The binder covered a largely helical surface on its target, a helix-turn-helix transcriptional regulator from Clostridiaceae. This surface was mostly polar and charged, with a few leucine and tyrosine side chains offering nonpolar contact. All structures and binding outcomes described here were computed, not measured.

Target sequence: MNVHEKIKEIRSKKGLSTYQLAELTGISQSTISKLENEKRKVDIETLQKIADALEISIEEFFKEDTDNKKTLDDISKVAKENKIEILAAHFEGENFTQDDLEDIEEFIKFVVSRKKK

Starting antibody Fv: VH: DVQLQESGPSLVKPSQTLSLTCSVTGDAGTRKPQSWIRKFPGNRLEYMGYVLTSPKNHYNPSLKSRISITRDTSKNQYYLDLNSVTTEDTATYYCANGFPAYWGQGTLVTVSA VL: DIVLTQSPATLSVTPGNSVSLSCRASQSVDDEFHWYQQKSHESPRLLIKYAKILASGIPSRFRGRGRGTRFRLSINSVETEDFGMYFCQQDEEGPSTFGGGTKLEIK

Predicted starting complex, target first:
């Protein structure tokens, strides 16, 4: 997770809208939105203003999070573990976003939970 | 965790000011918005406004001439004043913290002659 | 103000079946969008924040999707405690606004 995504994640945990964070930092809402969406580079001075507004140490933006990415291999493992053999053939040649992979995984788990009744 | 409790009159006459208090216990945080939200008969929700650490007014434009939201940090209390009420202000009033992540139990206020 | 339109207004379901609720915004709200549940005689509680993130203590049978103007809430294998009102909220642009709600009721 990069610094831009960390800003949004931590803002989310603090329960703030972008326009509320704008008030606390003195940075425009448009600029905060662009920073969170990687449409604008962040400098250390700006990052410090955001850290202060969020009541965190600036180091929180640089902490590693290595367990959020899903791949087609991860989805294939879930399908195989749940005895769903044809999933990979249905998705061959497709480009999937992280949102798509999350959807597929949840669908597999849903189908399996119904069968275990 | 944060606990919020509304208090105030359950009946207010038209043209008077509706005044409610929100008492907060637990860790509300100083950088989280503290807000008032109301639910009308028929299940319509309206976000009335909020306060942060700044003295700026953060009111729904539909209410901005009638509404005041203030706080007393020494008592950990937040206040809603709604002036010149009509029967259309009859609603359940909630105080809330965050976007909101935490809601009070709500208090029904009826505006009636 | 940004108008949120929820559909359907009422959704009847037998426990154990799955459902999907829709919320449409009049303009993009990106993912500054939340779902709430309100059971009879209770206050609203946060279900899903930022379109897709489960709130603390919410069962994994709840799932949110969407970005921009179209959002969905899915409930896999509805349980009897899930019946009640569901509201969407946008917080991209002040004033924050809510949808009109979907009533989830037993079939």
């Amino acid at each position: 997770m990069n610094v831009h995504e960390k800003i949004k994640e931590i803002r989310s945990k603090k329960g703030l809208s972008t326009y509320q964070l704008a008030e606390l930092t003195g940075i425009s809402q448009s600029t905060i939105s662009k920073l969170e969406n990687e449409k604008r580079k962040v400098d250390i001075e700006t990052l410090q203003k955001i850290a202060d507004a969020l009541e965190i140490s600036i180091e929180e933006f640089f902490k590693e999070d290595t367990d959020n990415k899903k791949t087609l291999d991860d989805i294939s493992k879930v399908a195989k573990e749940n005895k769903i053999e044809i999933l990979a053939a249905h998705f061959e040649g497709e480009n999937f976003t992280q949102d798509d992979l999350e959807d597929i995984e949840e669908f597999i788990k849903f189908v399996v939970s119904r069968k275990k009744k | 965790d944060v606990q919020l409790q509304e208090s105030g009159p359950s009946l207010v006459k038209p043209s008077q000011t509706l005044s409610l208090t929100c008492s907060v216990t637990g860790d509300a945080g100083t950088r989280k918005p503290q807000s008032w939200i109301r639910k009308f008969p028929g299940n319509r929700l309206e976000y009335m406004g909020y306060v942060l650490t700044s003295p700026k007014n953060h009111y729904n434009p539909s209410l901005k001439s009638r509404i005041s939201i203030t706080r007393d940090t020494s008592k950990n209390q937040y206040y809603l004043d709604l002036n010149s009420v009509t029967t259309e202000d009859t609603a359940t009033y909630y105080c809330a913290n965050g976007f909101p992540a935490y809601w009070g139990q709500g208090t029904l206020v009826t505006v009636s002659a | 103000d940004i108008v949120l339109t929820q559909s359907p207004a009422t959704l009847s379901v037998t426990p154990g079946n799955s459902v999907s609720l829709s919320c449409r915004a009049s303009q993009s709200v990106d993912d500054e969008f939340h779902w709430y549940q309100q059971k009879s005689h209770e206050s609203p509680r946060l279900l899903i924040k930022y379109a897709k993130i489960l709130a603390s203590g919410i069962p994994s049978r709840f799932r949110g999707r969407g970005r921009g103007t179209r959002f969905r809430l899915s409930i896999n294998s509805v349980e009897t405690e899930d019946f009640g009102m569901y509201f969407c909220q946008q917080d991209e642009e002040g004033p924050s606004t809510f949808g009109g709600g979907t009533k989830l009721e037993i079939k």

Residues are numbered sequentially along each chain, not by an antibody numbering scheme. Each round tested a mutation against the parent sequence, meaning the best design up to that point.

## Round 1: heavy-chain Tyr50

In silico, mutating heavy-chain Tyr50 to Phe lowered affinity sharply. This CDR-H2 tyrosine had rested against target Tyr19 and Gln20, whereas the variant could not be placed on the target with confidence. Phenylalanine lacks only the hydroxyl, which had made no hydrogen bond to the target, so the contacts did not explain so large a loss.

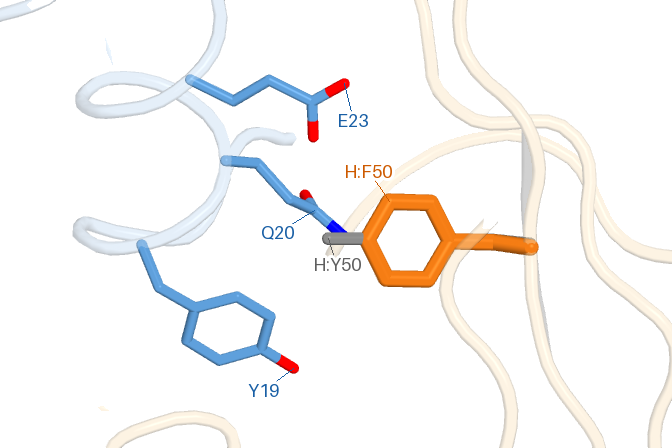
Heavy-chain Tyr50 to Phe, overlaid on the parent's pose, with the old side chain gray, the new one orange, and target Tyr19, Gln20 and Glu23 blue. Throughout, dashed lines are the polar contacts of just the one model drawn; the text counts only contacts that most of the models share.

## Round 2: heavy-chain Leu52

The predicted effect of heavy-chain Leu52 to Lys on affinity was strongly detrimental. The leucine, also in CDR-H2, had nestled against target Gln20, Glu23 and Leu24, and no reliable binding mode emerged with lysine. Although lysine could in principle pair with target Glu23, putting a charge beside target Leu24 may have cost more than that pairing offered.

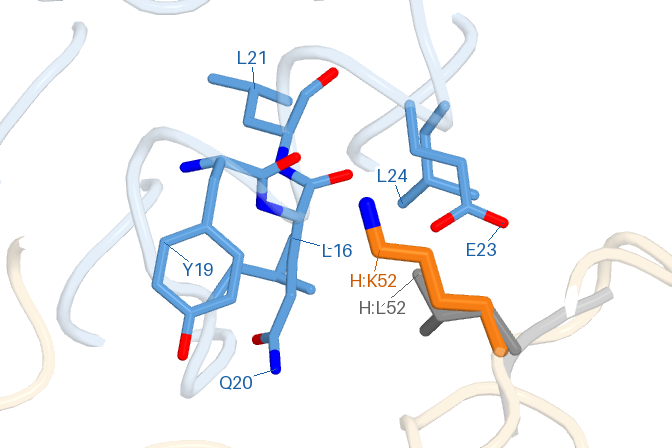
Heavy-chain Leu52 to Lys, overlaid on the parent's pose, with target Gln20, Glu23 and Leu24.

## Round 3: light-chain Glu32

Light-chain Glu32 to Asp rendered the antibody a far weaker binder in the model. The CDR-L1 glutamate had formed a salt bridge with target Arg11, despite lying near the like charge of target Glu36. The variant's placement was uncertain. Aspartate keeps the charge but is one methylene shorter, which suggested that reach mattered.

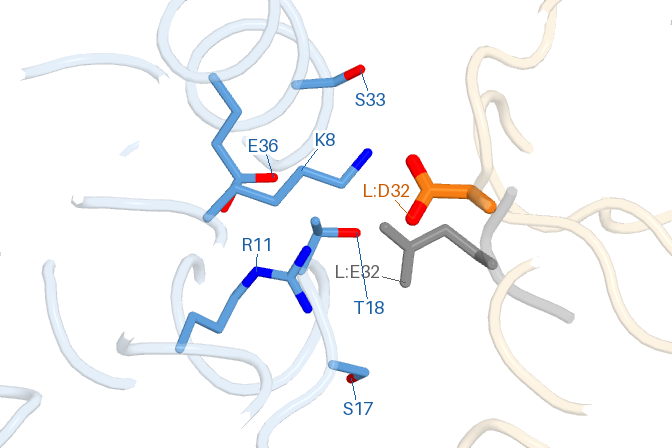
Light-chain Glu32 to Asp, with target Lys8, Arg11, Thr18 and Glu36.

## Round 4: light-chain Asp91

By computation, light-chain Asp91 to Phe lowered affinity. In CDR-L3, the aspartate had both touched and hydrogen-bonded to target Tyr19. Phenylalanine might stack on a tyrosine, but no convincing complex was found. Its bulk and its lack of a polar group were plausible causes.

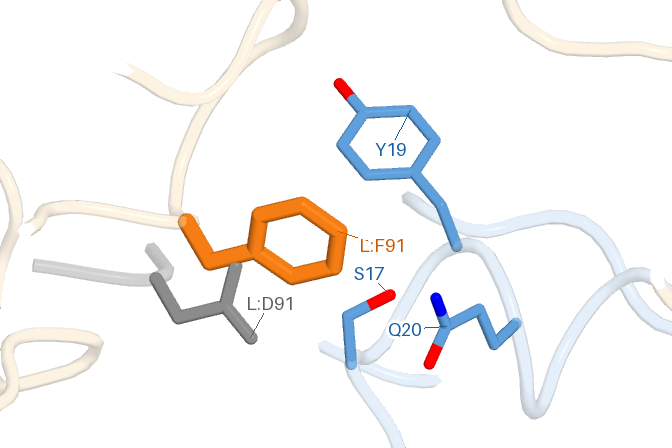
Light-chain Asp91 to Phe, with target Ser17, Tyr19 and Gln20.

## Round 5: heavy-chain Tyr50

For heavy-chain Tyr50 to Ser, the expected effect on affinity was severely detrimental. The ring that had lain against target Tyr19 and Gln20 was gone, and the variant had no dependable fit. Since neither phenylalanine's ring nor serine's hydroxyl sufficed, the site appeared to need the whole tyrosine.

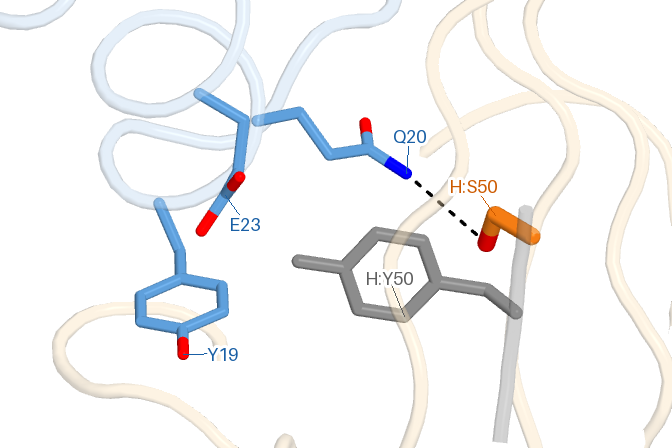
Heavy-chain Tyr50 to Ser, with target Tyr19, Gln20 and Glu23.

## Round 6: heavy-chain Leu52

Heavy-chain Leu52 to Met made predicted binding weaker. Methionine reached the same target residues, Gln20, Glu23 and Leu24, so no lost partner accounted for the result. Branched leucine may have fitted more snugly, and flexible methionine generally gives up more freedom when held in an interface.

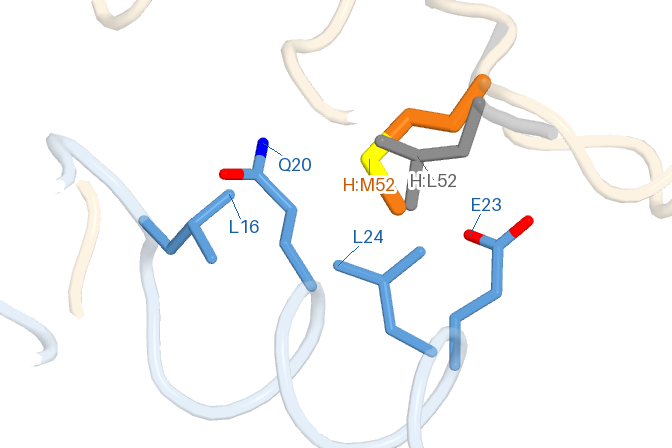
Heavy-chain Leu52 to Met, with target Leu16, Gln20, Glu23 and Leu24.

## Round 7: light-chain Glu92

In silico, light-chain Glu92 to Leu raised affinity, and the variant became the parent sequence. This CDR-L3 position hydrogen-bonded to target Gln29 through its backbone both before and after, showing how such a bond can survive a change of side chain. Elsewhere, the backbone of heavy-chain Thr53 gained a hydrogen bond to target Glu23. The leucine made no new contact itself, so the benefit may have come indirectly, from removing a charge or slightly reseating the antibody.

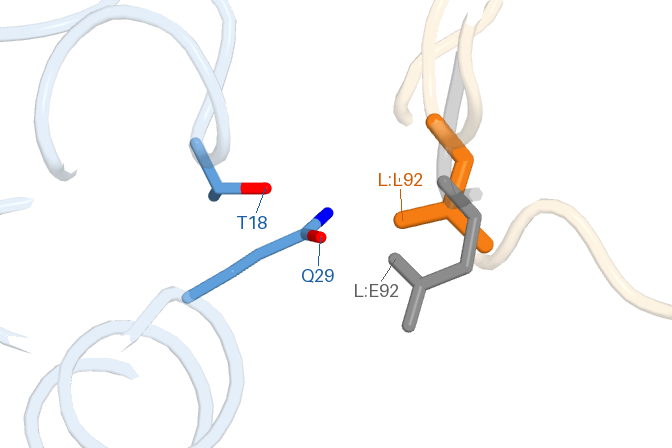
Light-chain Glu92 to Leu, with target Thr18 and Gln29.

## Round 8: heavy-chain Leu52

The computed effect of heavy-chain Leu52 to Ser on the new parent's affinity was highly detrimental. Leucine's contacts with target Gln20, Glu23 and Leu24 gave way to a complex that could not be modelled reliably. Serine was probably too small and polar to cover that patch.

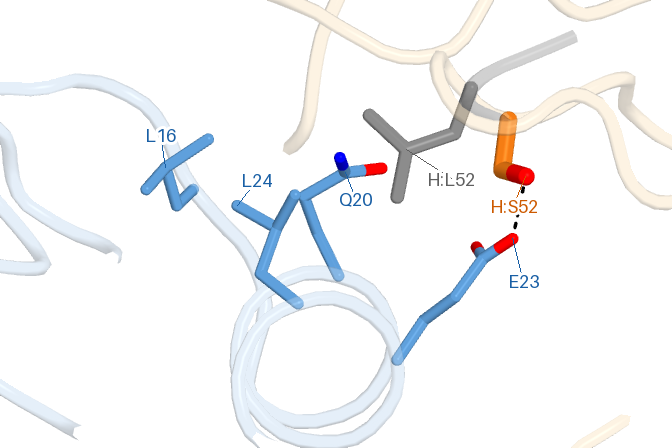
Heavy-chain Leu52 to Ser, with target Leu16, Gln20, Glu23 and Leu24.

## Round 9: heavy-chain Leu52

Heavy-chain Leu52 to Met, now alongside light-chain Leu92, again left the antibody a weaker predicted binder. Methionine still met target Gln20, Glu23 and Leu24, but heavy-chain Thr53 and Lys56 lost their hold on target Glu23. New hydrogen bonds from light-chain Ser18 to target Ser113 and light-chain Ser74 to target Glu106 evidently did not compensate. Even a conservative mutation can unsettle its neighbours.

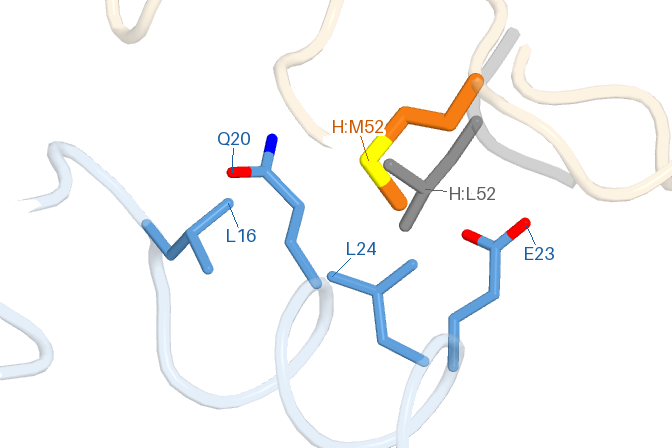
Heavy-chain Leu52 to Met, with target Leu16, Gln20, Glu23 and Leu24.

## Round 10: heavy-chain Pro33

In the model, heavy-chain Pro33 to Leu lowered affinity greatly. Either residue at this CDR-H1 position lay against target Gln20, but with leucine the contacts from heavy-chain Thr53 and Lys56 to target Glu23 disappeared. The compact, rigid proline may have allowed the neighbouring loop to sit close to the target.

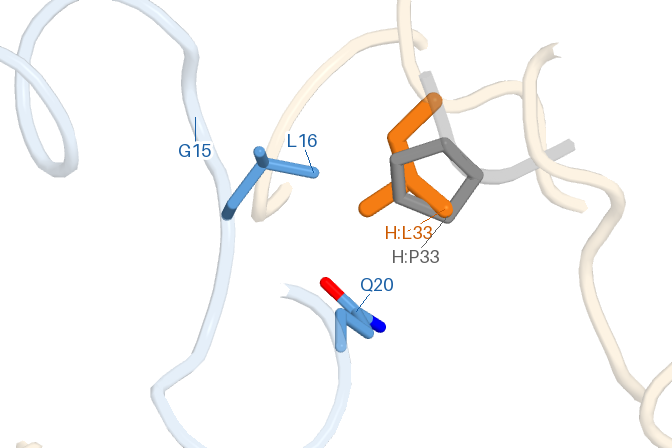
Heavy-chain Pro33 to Leu, with target Gly15, Leu16 and Gln20.

## Round 11: light-chain Asp91

Light-chain Asp91 to Gly had a strongly detrimental effect on predicted affinity. Glycine removed the side chain that had touched and hydrogen-bonded to target Tyr19, and no trustworthy arrangement remained. Together with the phenylalanine result, this pointed to a need for aspartate's polar contact, though glycine may also have loosened the loop.

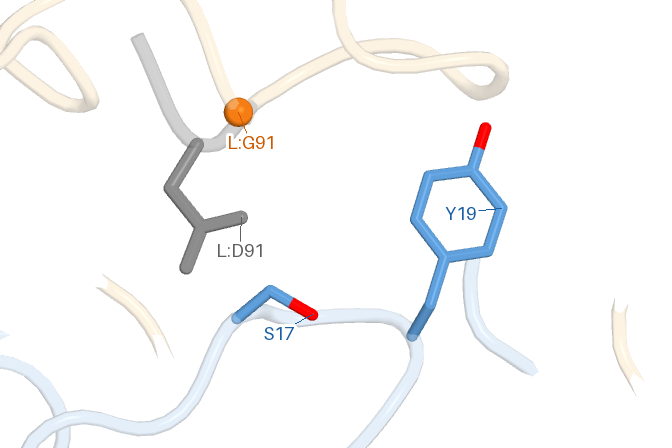
Light-chain Asp91 to Gly, with target Ser17 and Tyr19.

## Round 12: heavy-chain Thr53

Heavy-chain Thr53 to Pro rendered modelled binding much weaker. In the parent sequence, this CDR-H2 threonine had hydrogen-bonded to target Glu23 through both backbone and side chain, while the variant's position was unresolved. Proline has neither a backbone NH nor a hydroxyl to donate to a carboxylate, which likely contributed.

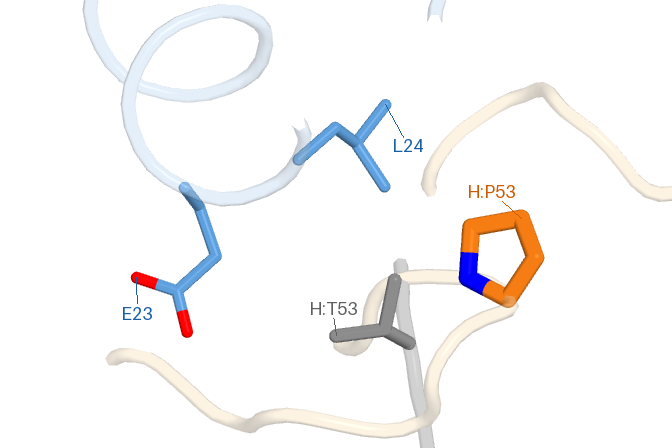
Heavy-chain Thr53 to Pro, with target Glu23 and Leu24.

## Round 13: light-chain Tyr50

In silico, light-chain Tyr50 to His raised affinity, and it joined light-chain Leu92 in the parent sequence. The CDR-L2 tyrosine had leaned on target Ser12 and hydrogen-bonded to the backbone of target Leu16. Histidine stayed against Ser12 and hydrogen-bonded to that serine instead, while heavy-chain Phe99 gained contact with it too. The smaller polar ring may have let both chains close around this part of the target.

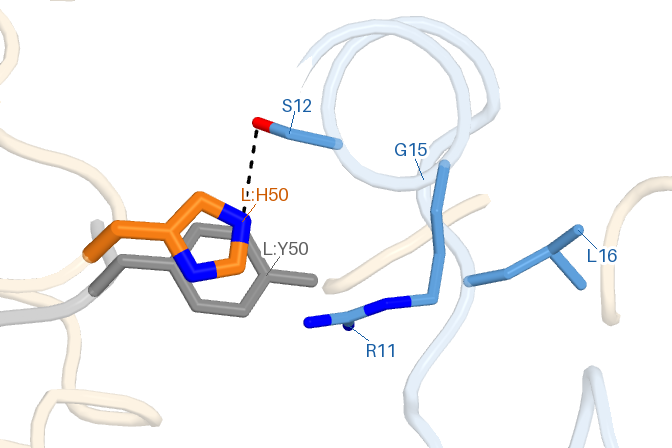
Light-chain Tyr50 to His, with target Arg11, Ser12, Gly15 and Leu16.

## Round 14: heavy-chain Phe99

The expected effect of heavy-chain Phe99 to Ile on affinity was detrimental. The CDR-H3 phenylalanine had spanned target Ser12 and Gly15. Isoleucine reached only Gly15, and light-chain His50 lost its hydrogen bond to target Ser12. Light-chain Asp30 gained a salt bridge with target Lys8, and light-chain Lys49 engaged target Lys13, but the arrangement supported by the broad aromatic ring seemed to be worth more.

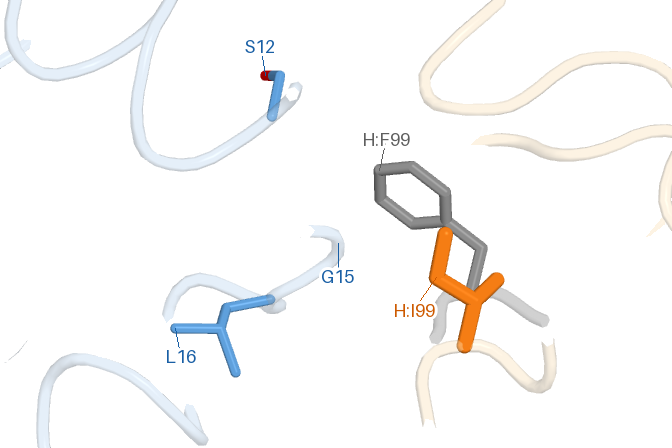
Heavy-chain Phe99 to Ile, with target Ser12, Gly15 and Leu16.

## Round 15: heavy-chain Lys56

Heavy-chain Lys56 to His left predicted binding about as strong as before, and it was not carried forward. Both side chains only grazed target Glu23, consistent with a peripheral CDR-H2 position. Heavy-chain Pro33 gained contact with target Leu16, and hydrogen bonds appeared from heavy-chain Tyr50 to target Glu23 and light-chain Lys49 to target Ser12, without a clear net benefit.

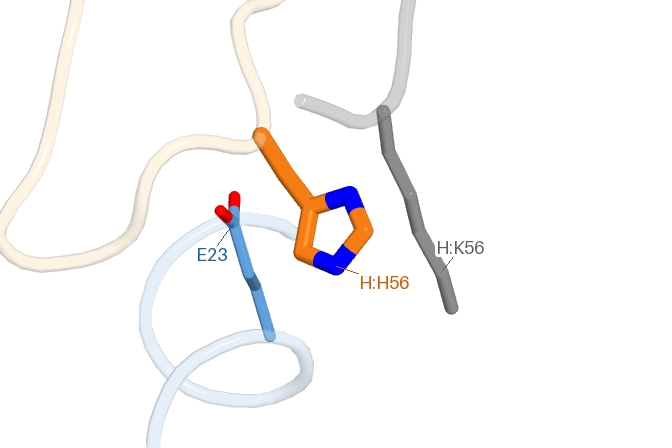
Heavy-chain Lys56 to His, with target Glu23.

## Round 16: light-chain Glu32

By computation, light-chain Glu32 to Asp lowered affinity steeply in this parent sequence too. Glutamate's salt bridge with target Arg11 was replaced by mere glancing contact with target Arg11 and Thr18. This supported the earlier inference that the charge needed glutamate's length to reach its partner.

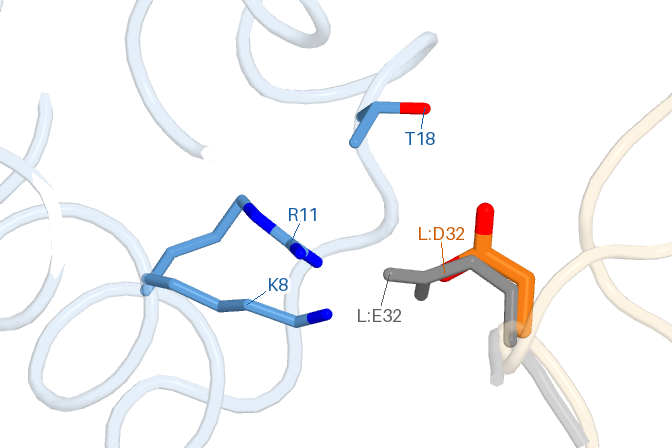
Light-chain Glu32 to Asp, with target Lys8, Arg11 and Thr18.

## What the predictions favored

The best design carried light-chain Glu92 to Leu and light-chain Tyr50 to His. It was predicted to bind far better than the starting antibody, although confidence in its modelled interface was only moderate.

Final sequence: VH: DVQLQESGPSLVKPSQTLSLTCSVTGDAGTRKPQSWIRKFPGNRLEYMGYVLTSPKNHYNPSLKSRISITRDTSKNQYYLDLNSVTTEDTATYYCANGFPAYWGQGTLVTVSA VL: DIVLTQSPATLSVTPGNSVSLSCRASQSVDDEFHWYQQKSHESPRLLIKHAKILASGIPSRFRGRGRGTRFRLSINSVETEDFGMYFCQQDLEGPSTFGGGTKLEIK

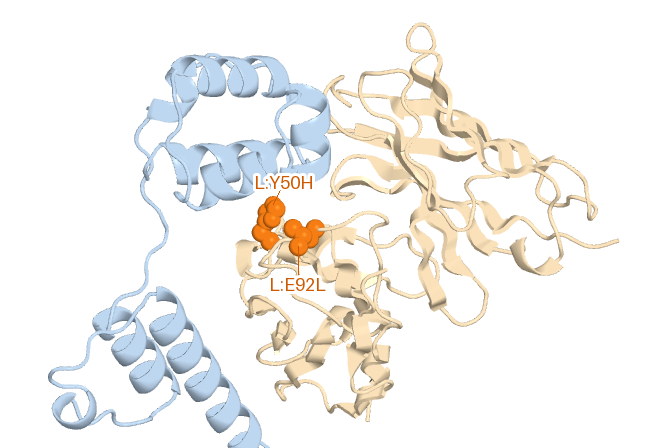
The final complex, with the target pale blue, the binder pale orange, and light-chain His50 and Leu92 as orange spheres.

Along the target helix bearing Tyr19, Gln20, Glu23 and Leu24, the predictions favored closely fitted side chains: compact proline at heavy-chain 33, a complete tyrosine at heavy-chain 50, branched nonpolar leucine at heavy-chain 52, and hydrogen-bonding aspartate at light-chain 91. Around target Arg11, Ser12 and Gly15, they favored a long acidic side chain at light-chain 32, a small polar ring at light-chain 50 and an aromatic ring at heavy-chain 99. At light-chain 92, where the backbone made the contact, leucine was preferred to glutamate.

Salt bridges also persisted from heavy-chain Arg31 to target Glu55, and from light-chain Asp31, Lys52 and Arg65 to target Lys8, Asp99 and Asp103 respectively, but no mutation tested their importance.

The predictions argued against shortening the acid that reached target Arg11, removing the polar partner of target Tyr19, placing proline at heavy-chain 53, or reshaping the closely packed heavy-chain side chains, even by apparently conservative mutations.